Mutating a minibinder against peptidoglycan-associated lipoprotein

The target is peptidoglycan-associated lipoprotein from an Elusimicrobiota bacterium.

Target sequence: MKSIKEITLTALSLALMGLALTGCPKKGPAPEAAAPEEKTEVAPVDEAMPATPSVDVGTDWSTAPGVLDTINFDYMKADLTPEARASLKKNAAVLKTIRKTASGVKIRVEGHCDDRGTLEYNMALGQRRANAVRDYYATLGVAKAALSTISYGEERPVCTEASDDCWARNRRGETTLKAATAVQVPLSK

Starting binder: DDDDRVRMAAYVALVWLLARNVKDEERYEAVLEILELMEENLGSPENRRAMREYIEEFRRRWEARQ

This is the structural model for those sequences.
Amino acid sequence: MKSIKEITLTALSLALMGLALTGCPKKGPAPEAAAPEEKTEVAPVDEAMPATPSVDVGTDWSTAPGVLDTINFDYMKADLTPEARASLKKNAAVLKTIRKTASGVKIRVEGHCDDRGTLEYNMALGQRRANAVRDYYATLGVAKAALSTISYGEERPVCTEASDDCWARNRRGETTLKAATAVQVPLSK
Amino acid sequence: DDDDRVRMAAYVALVWLLARNVKDEERYEAVLEILELMEENLGSPENRRAMREYIEEFRRRWEARQ
Repeated sequence: MKSIKEITLTALSLALMGLALTGCPKKGPAPEAAAPEEKTEVAPVDEAMPATPSVDVGTDWSTAPGVLDTINFDYMKADLTPEARASLKKNAAVLKTIRKTASGVKIRVEGHCDDRGTLEYNMALGQRRANAVRDYYATLGVAKAALSTISYGEERPVCTEASDDCWARNRRGETTLKAATAVQVPLSK
Repeated sequence: DDDDRVRMAAYVALVWLLARNVKDEERYEAVLEILELMEENLGSPENRRAMREYIEEFRRRWEARQ
């Protein structure tokens, strides 16, 4: 008695799940890339400055290759995997030391997606990914005032092949840095 | 030690930030002083040697532009 009627209900469920799964791969209108403009305020260096020289370190965001881990996400998810959490713990230790050394450094988390789905869907998913990373950094003691987020959706791929490996690499969170105009380095320790 | 490894990673990131926009002598001298203080704060001989290599490359690039 679990025969034809149960199969038809199952088939309907599969069709609905198929639509939800295919909701990612779609091209939308021309990308309005999330503006990377966090306004950079030239912070005055005269407050609580030690004898260390002041330097203008620029206005562009940098990934600091080889220092801060990129983390990856599962398809259509913004949940942090155990591997991602481990990498973010390592990043947070480095970020806290950077901030202790140079308190004017700002941190921006970038959310990225593979190219399956609409541009609007991937912009929102990228933002949820960036928020998840930012919130986790805050629980690890990275100052909230130093943290910001941006979503690039599918607009900044690291590879363009239509393959599982490439899509996995594009589903990522990246941590970028921008320094203020003043950098202080402790003289000892 | 773990503190020195984290400190070295942070300093490498700061080298990337500091060295990108050196366009005049006052900035060059200020950045150089900061890099030397970073070297002094490292405990590991390997990390100090690596930082000296960054500092020497920074000097070379500046001198080549003069």

All structures and binding outcomes here are computational predictions, and none has been measured in the lab.

The first mutant, L37Q, improves predicted binding and becomes the current lead. On the binder's second helix, L37 only grazes the target's V185, whereas Q37 rests against the target's L187 as the binder repositions. A polar amide may suit this edge of the interface better than a greasy leucine.

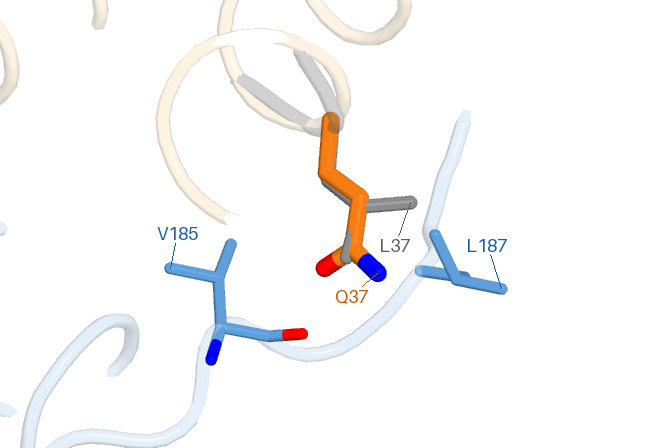
L37Q near the target's V185 and L187, with the old side chain in gray, the new one in orange and target residues in blue. In every panel, a dashed line is a polar contact in that particular model; the discussion ignores those that don't recur across predictions.

R27S, also in the second helix, ranks worse than the current lead. The long arginine just reaches the target's T181, while serine makes no lasting contact and the binder moves. Losing that reach may matter, though the contact is faint to begin with.

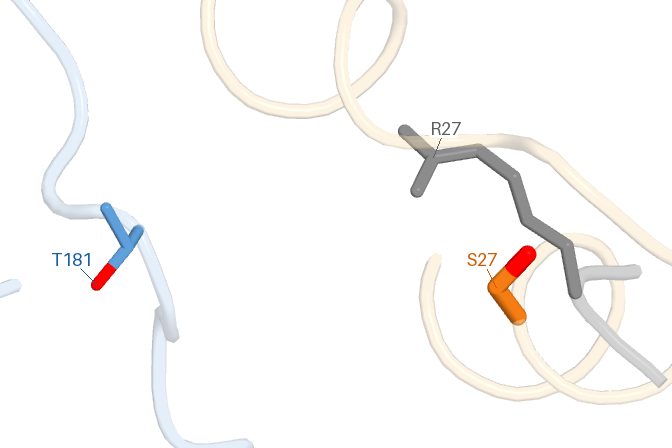
R27S beside the target's T181.

Predicted binding is reduced with D4T, near the start of the first helix. Neither residue holds a contact with the target, so the interface offers no direct explanation, although the binder does sit differently.

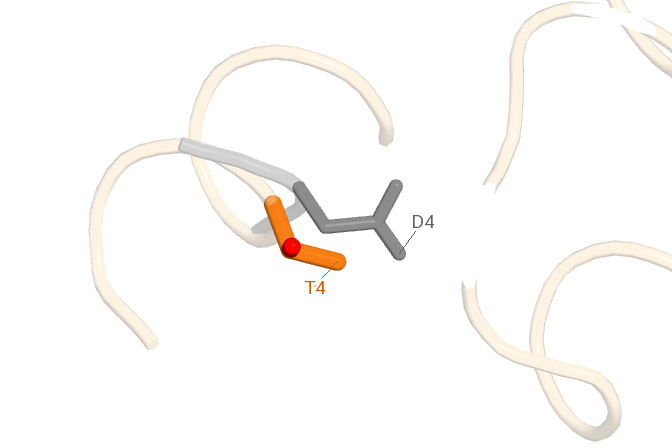
D4T, with no target residue close enough to show.

L14A ranks far worse. From the first helix, L14 lies against the target's I98, T101 and A102, at the end of a target helix. With alanine, the binder cannot be placed reliably. A lone methyl group is probably too small to cover this largely hydrophobic patch.

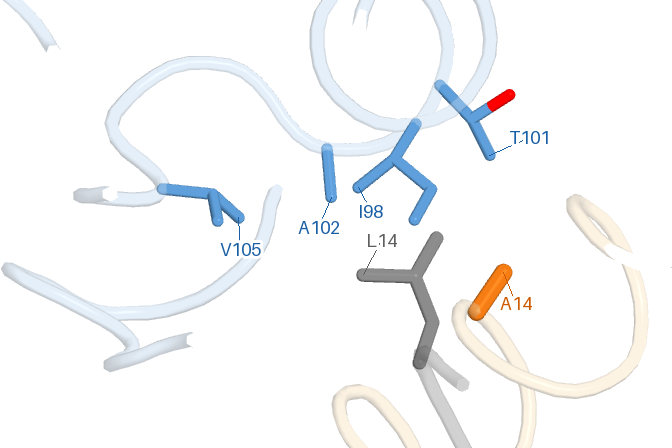
L14A with the target's I98, T101, A102 and V105.

With L18E, predicted binding drops sharply. This first-helix leucine sits against the target's V183, and the glutamate meets V185 instead. As the binder resettles, its A13, V15 and W16 pick up the target's I98, V185 and A64, respectively, while its Y11 loses the target's T101. The added contacts do not compensate, perhaps because a carboxylate is a poor neighbor for valine.

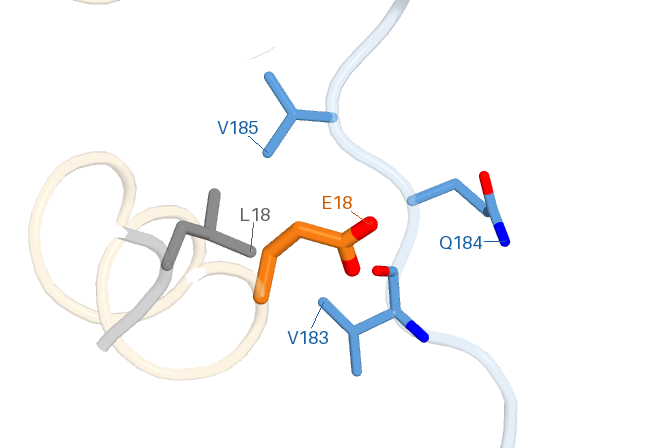
L18E near the target's V183, Q184 and V185.

R48D, in the third helix, also ranks far worse. Neither side chain engages the target consistently, but the binder changes position and its N21 meets the target's V57. Reversing the charge might disturb this already acidic binder, though the contacts do not show how.

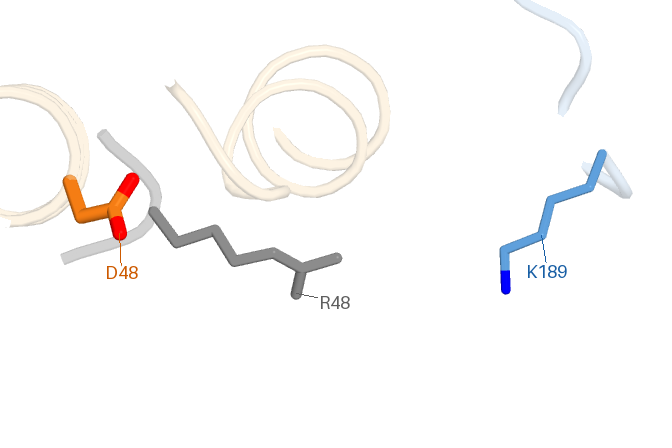
R48D and the target's K189.

Back in the second helix, I34L improves predicted binding and joins L37Q in the current lead. I34 nestles against the target's V183 and V185, whereas L34 only brushes the target's T101 in a changed binding position. Less contact does not explain the gain. Leucine favors helices more than the beta-branched isoleucine does, so the benefit may lie within the binder.

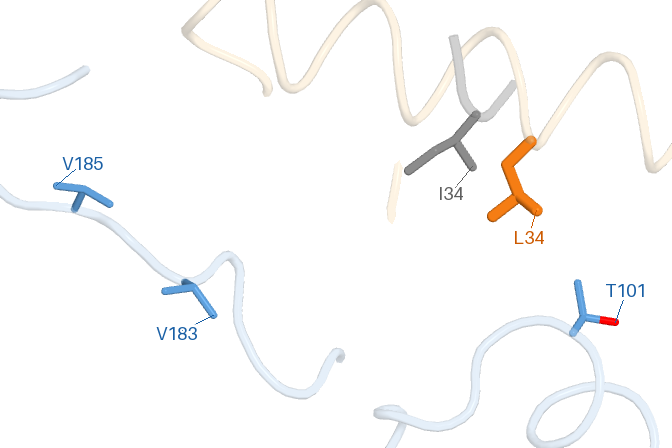
I34L with the target's T101, V183 and V185.

R48K leaves predicted binding essentially unchanged, and the current lead keeps its arginine. Lysine, like arginine, has no regular partner on the target. Set beside R48D, which was made on an earlier lead, this suggests that the charge here matters more than the exact side chain.

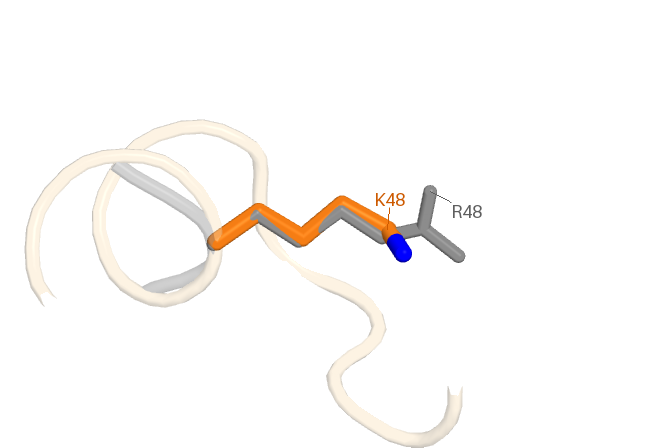
R48K, with no target residue within drawing range.

The mutant V6L ranks far worse. V6, on the first helix, fits against the target's helical A93 and V94. Leucine keeps A93 but loses V94, and the binder is displaced. The spot seems to suit a compact side chain, with the longer leucine perhaps nudging the helices out of alignment.

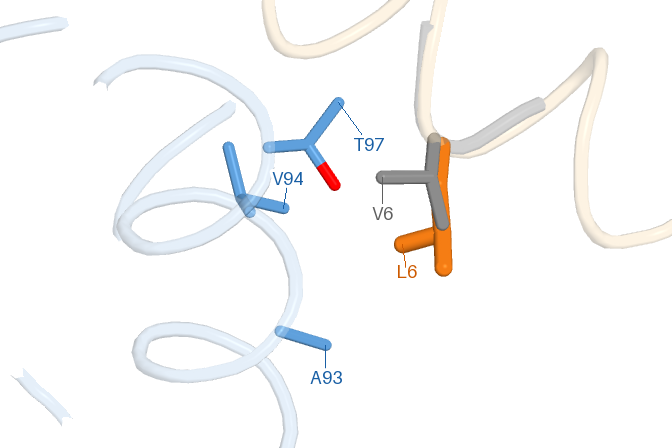
V6L against the target's A93, V94 and T97.

D24W greatly reduces predicted binding. D24 lies in the loop between the binder's first and second helices and keeps no contact with the target, yet the tryptophan mutant has no dependable binding position. Aspartate often caps the start of a helix, so losing it may unsettle the turn.

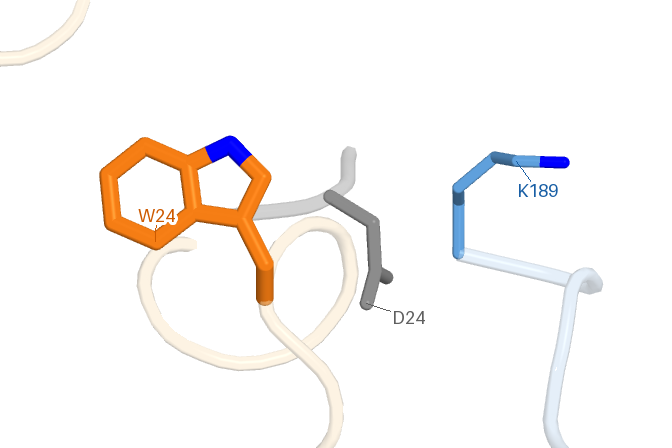
D24W and the target's K189, with the mutant overlaid on the current lead's position.

Combining R7H, L17G and D24R gives a mutant that ranks far worse. In the current lead's first helix, R7 skims the target's T97, and L17 tucks against the target's V105, L177 and K178, while D24 stays clear of the target. The mutant's placement is too uncertain to assign new contacts. Glycine removes a hydrophobic side chain and tends to weaken helices, making L17G a plausible culprit. But the loop aspartate is lost again too, and the effects cannot be separated.

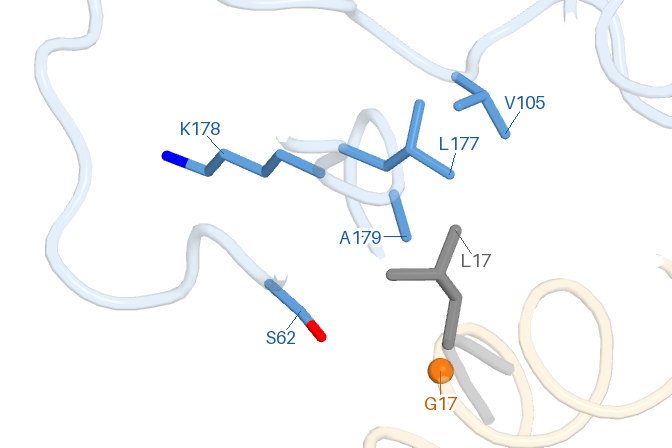
L17G with the target's S62, V105, L177, K178 and A179, with the mutant overlaid on the current lead's position.

Together, V12T, L35M and E57A improve predicted binding, and all three enter the current lead. In the first helix, T12 keeps valine's contact with V67 in a target loop, offering a similar shape with an added hydroxyl. Positions 35 and 57, in the binder's second and third helices, have no persistent target contact before or after. The binder adjusts its position, but no single mutation can take the credit.

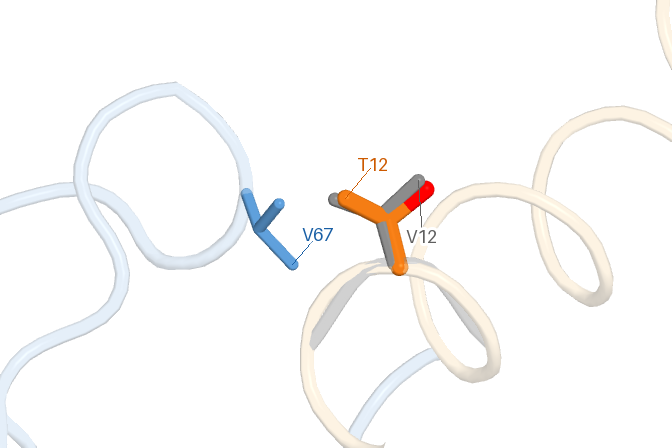
V12T next to the target's V67.

A30G ranks about the same as the current lead and is not kept. By now A30, in the second helix, is off the target, and the glycine comes just within reach of the target's V185 as the binder moves. The methyl group appears dispensable.

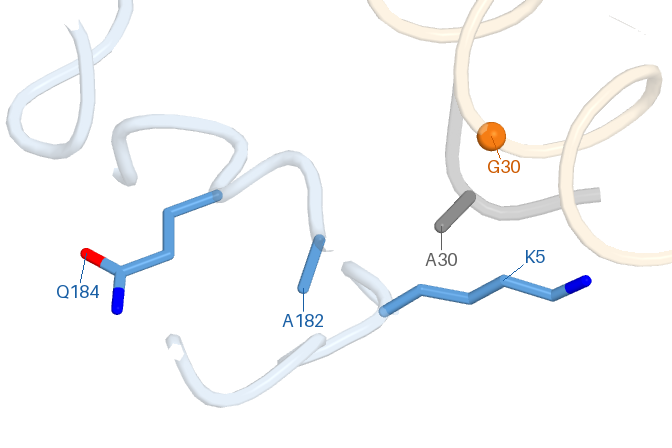
A30G with the target's K5, A182 and Q184.

Predicted binding holds level with Q37R, so glutamine stays. Q37 now touches the target's L187 only lightly, and arginine trades this for equally glancing contacts with the target's V185 and P186 in a repositioned complex. This second-helix site seems to accept either long, polar side chain.

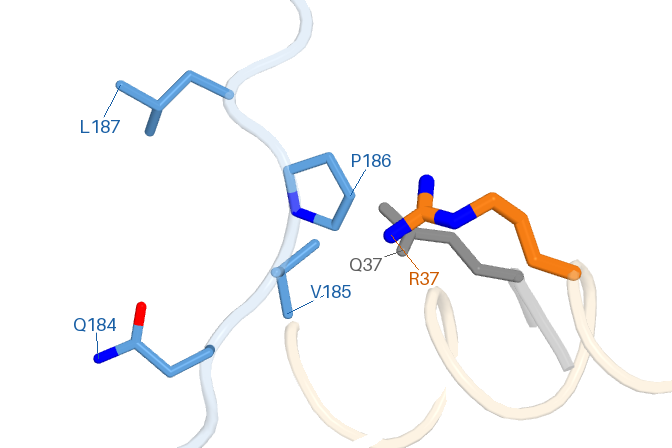
Q37R alongside the target's Q184, V185, P186 and L187.

R65L, at the end of the third helix, makes no clear difference to the ranking and is left out. The binder's placement changes, but neither residue settles against the target, so the leucine probably has nothing there to cover.

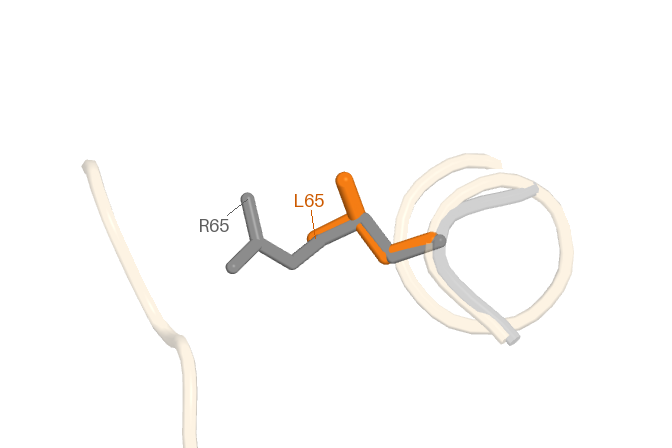
R65L, with no target residue near enough to include.

The best design overall carries V12T, I34L, L35M, L37Q and E57A. It ranks far better than the starting binder, and its interface is predicted with confidence.

Final binder: DDDDRVRMAAYTALVWLLARNVKDEERYEAVLELMEQMEENLGSPENRRAMREYIEAFRRRWEARQ

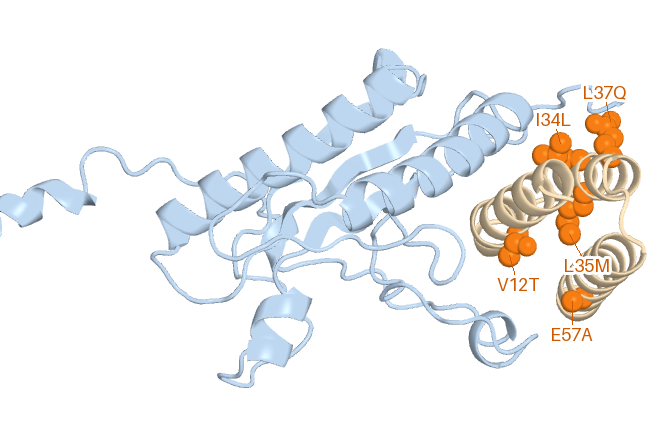
The final complex, with the target in pale blue, the binder in pale orange and the mutated side chains as orange spheres.

For this target, the predictions favor a binder whose first helix presents a mostly hydrophobic face to the target helix running from A93 to T101. Compact side chains belong at one end, where the binder's V6 meets the target's A93 and V94, its A9 meets V94, and its A10 meets T97 and I98. Larger ones follow, with the binder's Y11 on the target's T101, its L14 on I98, T101 and A102, and its L17 on V105, L177, K178 and A179. At binder position 12, valine and threonine both reach the target's V67.

Polar contacts complete the final model. The binder's R20 hydrogen-bonds to the backbone of the target's D60, and its R61 lies against the target's E47 and forms a salt bridge with it, though neither arginine is tested by mutation. In the second helix, which contributes little direct contact, the predictions favor leucine at 34 and glutamine or arginine at 37.

They argue against enlarging the binder's V6, shrinking its L14, putting an acid at its position 18 and, less certainly, stripping its L17 to glycine. They also favor keeping the binder's D4, D24 and R27 and a positive charge at its position 48, even though these barely meet the target, if at all.